User: How can a small helical binder grip a surface where greasy side chains lie among charged ones and exposed backbone? The target is a VOC family protein from an unclassified Mesorhizobium.

Target: MTTVDRSLSTPPPLDGFLPPISQIAYVVDDLELAVLFWARHMRVGPFRVIPHIRFVESEYRGAFTEFDLSIALAWREGVEIELMQLHSKAPSIIDHATVSGGVHHVGMRTSNIINDERRLVAAGMRRLQRNVSTTGTETMFFEGPLGLVELIAVPEGSPHAERLKQAALTWDGNDPVLP

Starting 94-residue minibinder: SRFEGLLQQGLTPDERAKLREFFDHALRVYKAAKAEIRAALADPGEAAANAEIGKLRKLVLKSMLRRQNRQLPSLSEDFKQAAVDALEEEQDKI

Here is the predicted structure of the unmutated complex.
């Protein structure tokens, strides 16, 4: 039996931990060349390419924004590699310079983005970007002292992560992009 | 249009500009994403495409309400819902 708590206007106490870090992401100038580099030299693939992602919501520093982003995703041994090409000039988290010009962010897949946002804010991080794609995937980017962290909430029942993992297990290295 | 009527109902210039921006963006995204779904799911047929378009339709309406709640909090709940209903009418025409 569940009792309705009259403190529902206040957040429930946090328990548990952040999900594991499972994504490393890079901003690249040329998505096709970056996919080829990672496939040939890093032996990471095959990639799922999502060109020109459409967002029903995108918000940067409290203002709604429109930006044009293409991504490529590949799975390797518990880590998803994300390559990102920004096509637009509008402000977004994607054009934040990294200190080394390398990794843009690390990502965590979340089953409860509300609670994980609270955990990151309690740790002193600040949310700068929030997006909702046309497939319903919700993402939030947080800035902290050692860089950017992304929370990724994929709609229940989405097959894409498992499909990508299975493709990586059977990949012979020859075709860099999923069919 | 129903939406143009809402824009004439005592909004500040800032509120009017934001509401128009949210509405125009919602329609633009819905139209483009609907076309992409139809192209991607033309085979095995219209039923699969229609199911995905139904999900997209609801997501866009929910987003419109959320954007108003965050950026136009001084608008009444009835007004925000009327803007969502006007968006739904435009979705039905597309």
């Amino acid at each position: 039996m569940t009792t309705v708590d009259r403190s529902l206007s206040t957040p429930p106490p946090l328990d548990g931990f952040l999900p594991p870090i499972s994504q490393i992401a890079y901003v690249v100038d040329d998505l096709e060349l970056a996919v080829l580099f990672w496939a040939r030299h890093m032996r990471v693939g095959p990639f799922r390419v999502i060109p020109h992602i459409r967002f029903v919501e995108s918000e940067y520093r409290g203002a709604f924004t429109e930006f044009d982003l293409s991504i490529a995703l590949a799975w390797r041994e518990g880590v998803e590699i994300e390559l990102m090409q920004l096509h637009s000039k509008a402000p977004s988290i994607i054009d934040h310079a990294t200190v080394s010009g390398g990794v843009h962010h690390v990502g965590m897949r979340t089953s409860n983005i509300i609670n994980d946002e609270r955990r990151l804010v309690a740790a002193g991080m600040r949310r700068l970007q929030r997006n909702v794609s046309t497939t319903g995937t919700e993402t939030m980017f947080f800035e902290g002292p050692l860089g950017l962290v992304e929370l990724i909430a994929v709609p229940e029942g989405s097959p894409h992560a498992e499909r990508l993992k299975q493709a990586a297990l059977t990949w012979d290295g020859n075709d860099p992009v999923l069919p | 249009s129903r939406f143009e009527g809402l824009l004439q109902q005592g909004l500040t210039p800032d509120e009017r500009a934001k509401l128009r921006e949210f509405f125009d963006h919602a329609l633009r995204v819905y139209k483009a994403a609907k076309a992409e779904i139809r192209a991607a799911l033309a085979d095995p047929g219209e039923a699969a495409a229609n199911a995905e378009i139904g999900k997209l339709r609801k997501l866009v309406l929910k987003s419109m309400l959320r954007r108003q709640n965050r950026q136009l909090p001084s608008l009444s709940e009835d007004f925000k819902q009327a803007a969502v209903d006007a968006l739904e009418e435009e979705q039905d025409k597309i």

Reply: It has to cover the greasy patches while giving polar groups partners to replace the water they lose. All structures and binding changes here are computed, not measured.

User: The best design so far serves as each trial's parent. Where does L56N with S63H stand against the start?

Reply: Far behind in predicted binding. In the parent's third helix, Leu56 rests on target Thr134, while Ser63 hydrogen-bonds to target Glu57 and the Val56 backbone. The variant has no reliable placement. Lost greasy contact or histidine's bulk could be responsible.

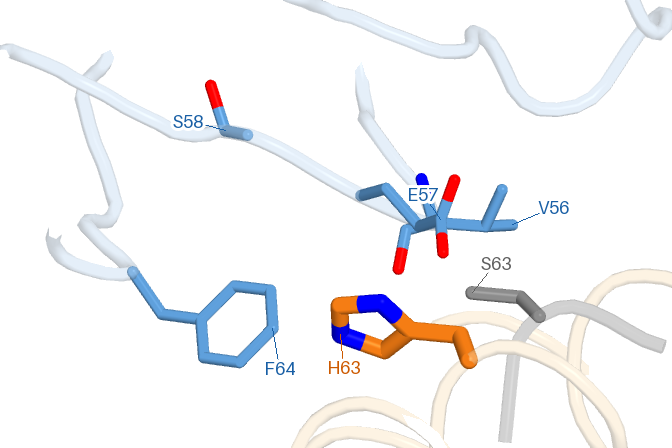
S63H is shown near target Val56 and Glu57, with the old side chain gray, the new one orange and target residues blue. Dashes in these pictures mark polar contacts in a single prediction; the text counts only contacts that most of the models share.

User: After R57Y and R67N, does it bind more or less avidly?

Reply: Much less avidly, the prediction suggests, with no convincing complex. Binder Arg67 lies against target Glu57 and Phe64, which a short, polar asparagine may cover poorly. Binder Arg57 has no steady contact, but its swap may matter too.

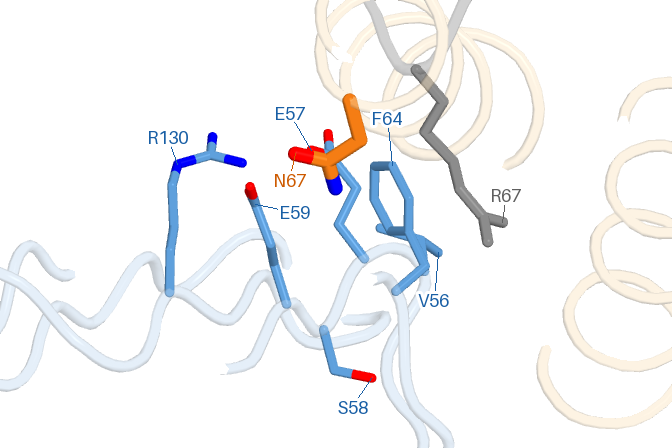
R67N is overlaid on the parent's pose near target Glu57 and Phe64.

User: Is complex formation favoured or disfavoured by H25N with S63A?

Reply: Neither; predicted binding is about the same, so the parent stays. In helix two, Asn25 loses histidine's hydrogen bond to the target's Phe55 backbone and only grazes its Phe64. Binder Ala63 still fits against target Val56 and Glu57, suggesting that smallness matters more there than serine's hydrogen bonds.

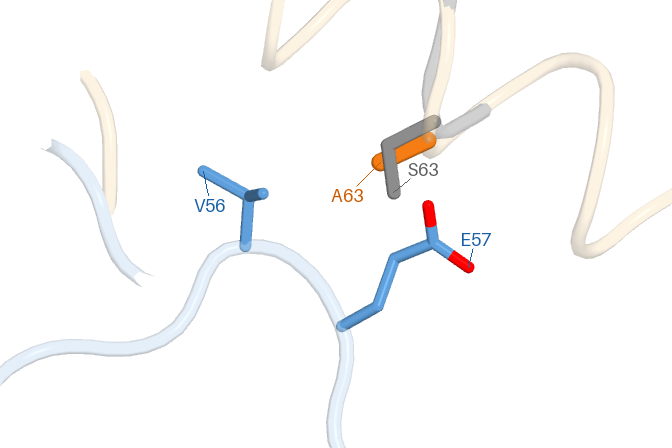
S63A is shown beside target Val56 and Glu57.

User: Is R57Y with K80A neutral for binding?

Reply: No, it is predicted to be very detrimental, leaving no dependable pose. Neither binder Arg57 nor Lys80, in helix four, steadily touches the target, so contacts don't explain this. Suspicion falls again on R57Y, though it is not isolated.

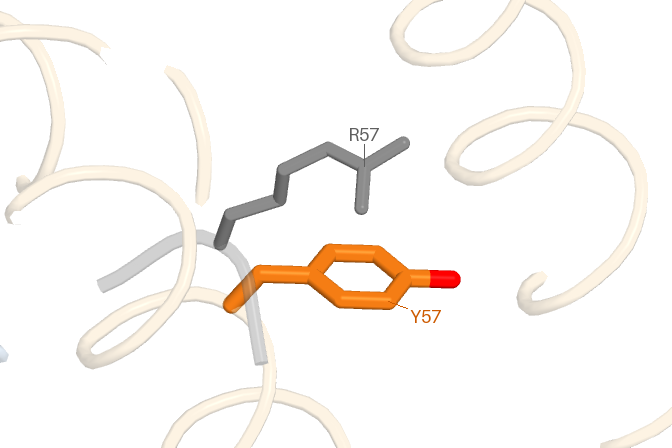
R57Y is overlaid on the parent's pose, with no target residue close enough to draw.

User: Where does L59Y with R66Q stand?

Reply: Far behind the parent as modelled, with its placement uncertain. Binder Leu59 nestles among target Val56, Thr134 and Gly136, where tyrosine may be too large. Glutamine also lacks the charge for binder Arg66's salt bridge to target Glu57.

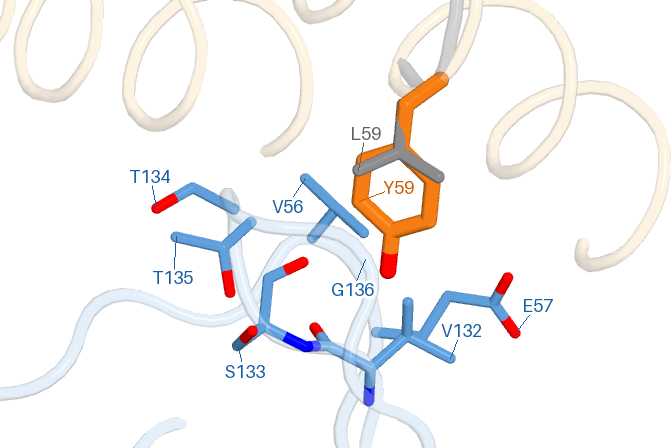
L59Y is overlaid on the parent's pose among target Val56, Thr134 and Gly136.

User: Does L59H with R66E bind more or less avidly?

Reply: Much less avidly, by prediction, and no clear pose emerges. A polar ring probably suits leucine's niche poorly, and binder Glu66 would face target Glu57 with like charge. Either could account for the loss.

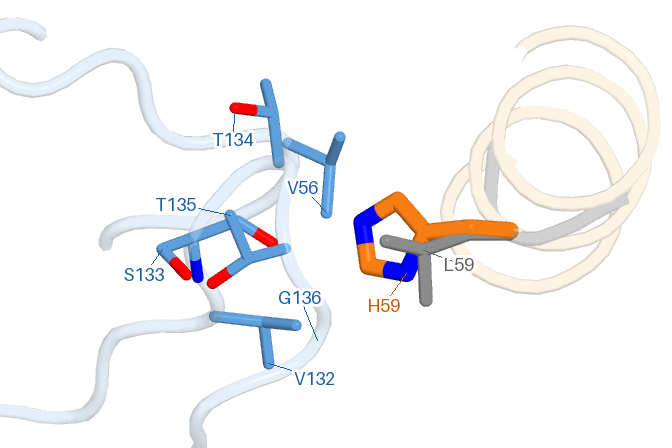
L59H is overlaid on the parent's pose near target Val56 and Thr134.

User: Do A26Q and R67L favour or disfavour the complex?

Reply: They strongly favour it in the prediction, and this becomes the parent. Binder Ala26 has no steady contact, whereas Gln26 reaches from helix two to hydrogen-bond with the target's Val56 backbone, as binder His25 now does too. Binder Leu67 gives up arginine's contact with target Glu57 but stays on Phe64, a natural partner for a greasy side chain. Either swap or both may supply the gain.

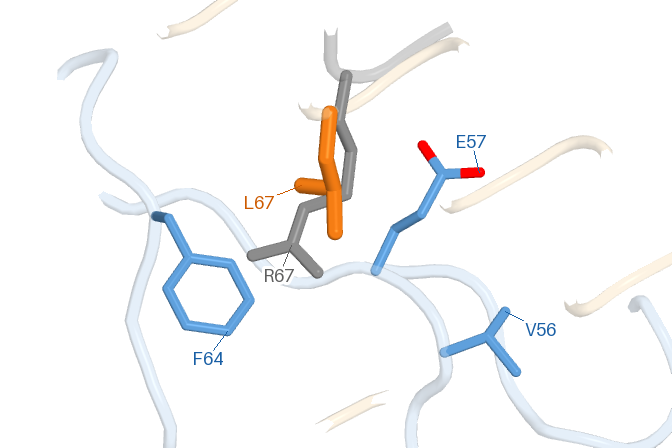
R67L is shown with target Val56, Glu57 and Phe64.

User: Is A33L with V60R neutral?

Reply: No, computed binding is far worse, without a trustworthy pose. Binder Ala33 sits against target Thr134, and binder Val60 just brushes target Val56. Larger side chains may hold the two helices off the surface.

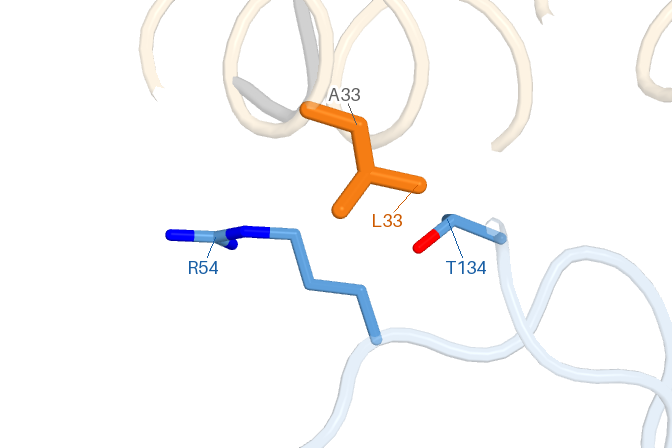
A33L is overlaid on the parent's pose near target Arg54 and Thr134.

User: Where does L59I with N69R stand?

Reply: About level in predicted binding, so neither swap is kept. Binder Ile59 retains leucine's contacts with target Val56 and Thr134 and adds Thr135, so a similar hydrocarbon seems acceptable. Binder position 69 makes no lasting contact either way.

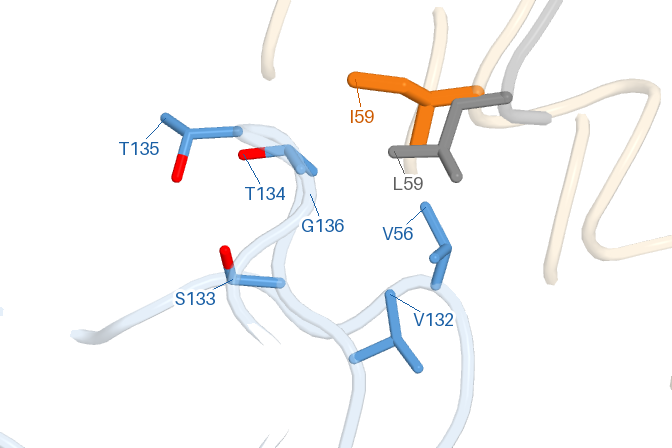
L59I is shown among target Val56, Thr134 and Thr135.

User: After L56D and R70E, is binding more or less avid?

Reply: Far less avid, as modelled, with no settled placement. Aspartate puts a charge where binder Leu56 covers target Thr134. Binder Arg70 forms a salt bridge with target Glu59, which glutamate would probably repel.

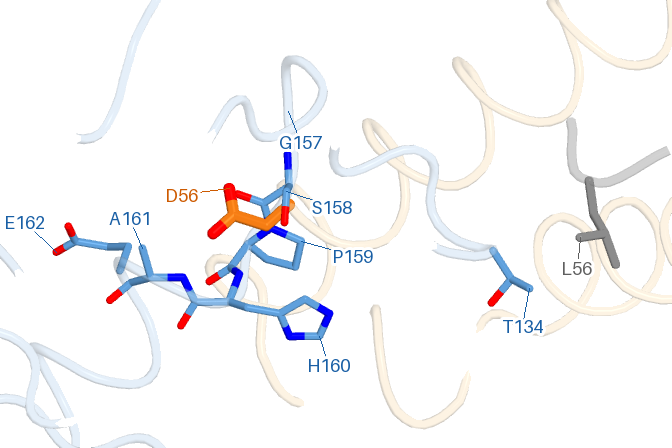
L56D is overlaid on the parent's pose near target Thr134 and Pro159.

User: Is the complex favoured or disfavoured by F22W with E36W?

Reply: Heavily disfavoured, by prediction, and no credible pose remains. In helix two, Phe22 meets target Phe64, and Glu36 pairs with target Arg54. Tryptophan cannot make that salt bridge and may crowd either site.

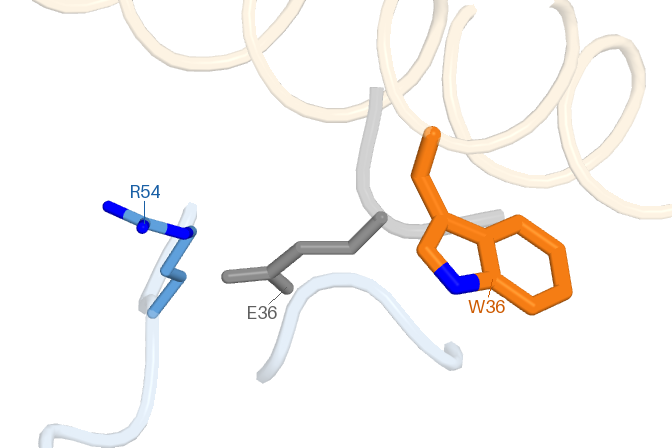
E36W is overlaid on the parent's pose beside target Arg54.

User: Is L59I with R70T neutral?

Reply: Yes, roughly neutral in the prediction, and the parent stays. Binder Ile59 touches target Val56, Thr135 and Gly136 while leaving Thr134. Binder Thr70 replaces the salt bridge to target Glu59 with a hydrogen bond, so positive charge there appears dispensable.

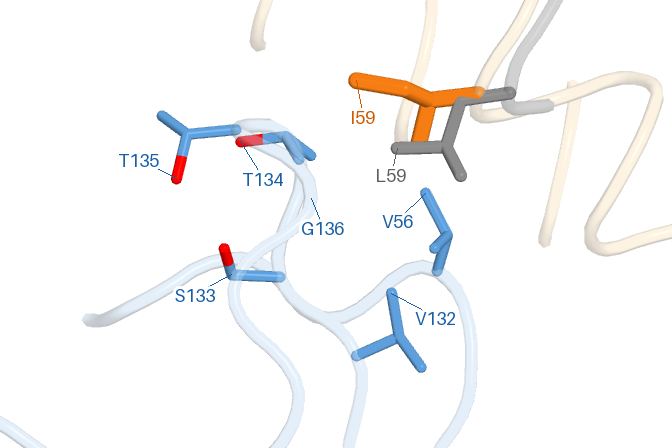
L59I is shown with target Val56, Thr135 and Gly136.

User: Where does R66K with Q71V stand?

Reply: Far behind in computed binding. Binder Lys66 keeps the salt bridge to target Glu57 but loses arginine's packing against it. Binder Gln71 hydrogen-bonds to the target's Gly62 backbone and leans on Phe64 in the same loop; valine does neither. Releasing that loop is a plausible cause, though the swaps are not separated.

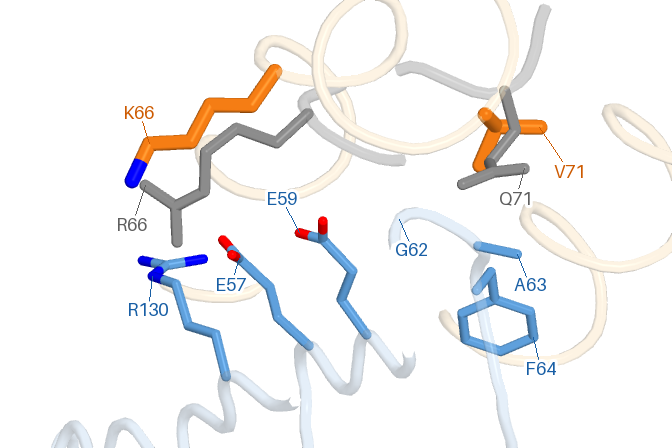
R66K and Q71V are shown with target Glu57, Gly62 and Phe64.

User: Does L59N with R66H bind more or less avidly?

Reply: Less avidly, the prediction suggests. Binder Asn59 trades leucine's packing on target Val56 and Thr134 for a hydrogen bond to the Thr134 backbone. Binder His66 still lies against target Glu57, with a hydrogen bond replacing the salt bridge. The lost greasy contact may be the cost.

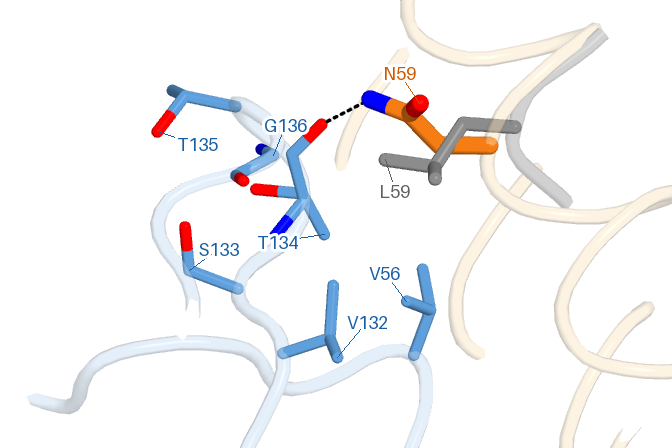
L59N is shown near target Val56 and Thr134.

User: Do S63G and R66H favour or disfavour the complex?

Reply: They favour it, as modelled, making this the parent. Binder Gly63 only skims target Val56 and Glu57, losing serine's hydrogen bond to Glu57. Binder His66 bonds to that glutamate without placing arginine's positive charge near target Arg130, which may ease repulsion. Since the previous trial shares R66H, the difference between them lies with keeping Leu59, adding Gly63, or both.

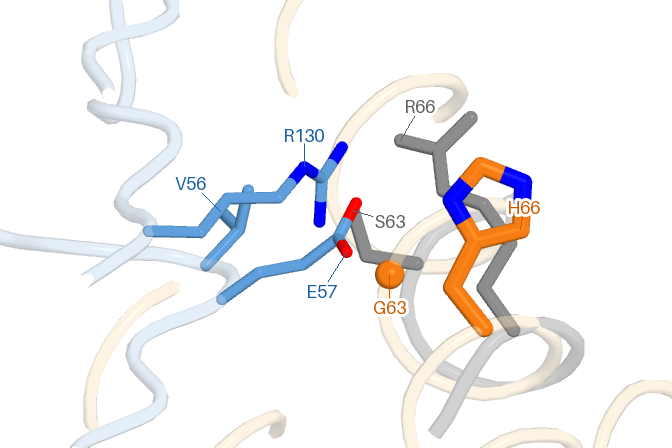
R66H and S63G are shown with target Val56, Glu57 and Arg130.

User: Is E21F with R70Y neutral?

Reply: No, it is expected to be highly detrimental. Binder position 21 touches target Phe64 either way. Binder Tyr70 rests against target Glu59 without the salt bridge, and binder Gln71 slips off target Phe64. Leaving Glu59 without a polar partner may contribute.

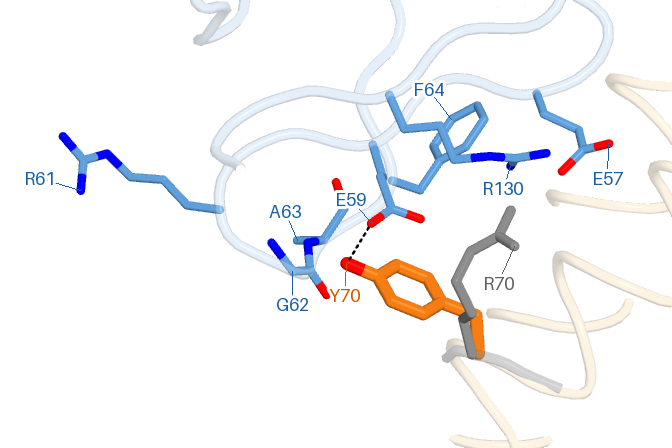
R70Y is shown near target Glu59 and Phe64.

User: Where does L67D with R70N stand?

Reply: Far behind by prediction, with no reliable docking. Aspartate would press a charge against target Phe64 where binder Leu67 offers hydrocarbon, and asparagine gives up the salt bridge to target Glu59.

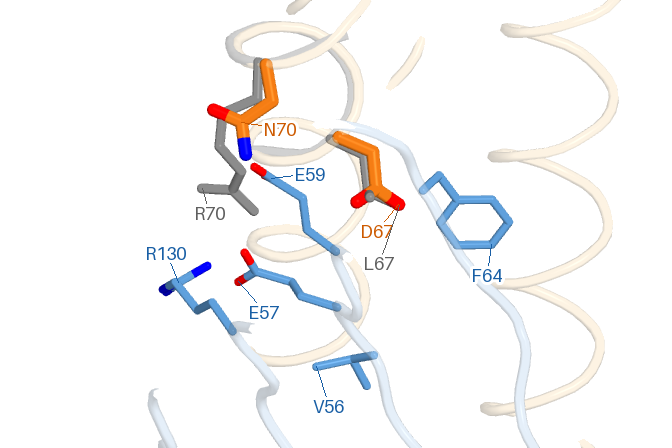
R70N and L67D are overlaid on the parent's pose near target Glu59 and Phe64.

User: Which design is best overall?

Reply: The one carrying A26Q, S63G, R66H and R67L. It is predicted to bind far better than the start, through a confidently modelled interface.

Its sequence: SRFEGLLQQGLTPDERAKLREFFDHQLRVYKAAKAEIRAALADPGEAAANAEIGKLRKLVLKGMLHLQNRQLPSLSEDFKQAAVDALEEEQDKI

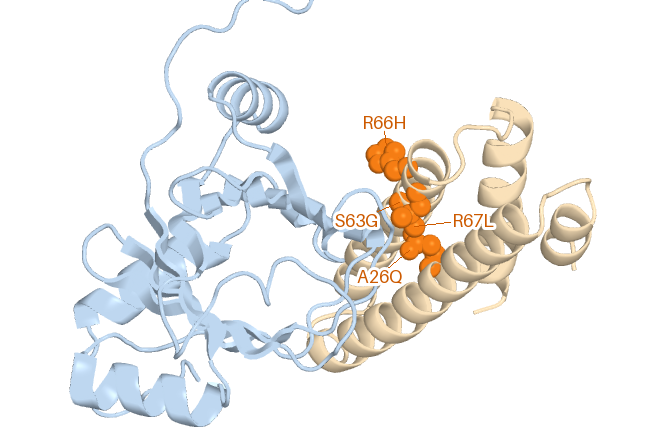
The whole final complex shows the target in pale blue and the binder in pale orange, with side chains that differ from the start as orange spheres.

User: What does this target want from a binder?

Reply: The predictions favour greasy contacts bordered by polar partners, presented by helices two and three, though paired swaps leave individual roles inferred. Binder Phe22 and Leu67 cover target Phe64. Binder Leu56 and a leucine or isoleucine at 59 cover the patch around target Val56 and Thr134. Small residues suit binder positions 33 and 63.

Binder Gln26 and Gln71 hydrogen-bond to the target backbone, as does His25, which seems replaceable. Binder His66 partners target Glu57, and arginine or threonine at 70 partners target Glu59. Binder Arg28 and Glu36 form salt bridges with target Glu66 and Arg54, respectively.

The predictions argue against bulk at binder positions 33 and 63, rings at 59, short polar or acidic residues at 56, 59 and 67, and acids at 66 or 70, where they would face the target's glutamates.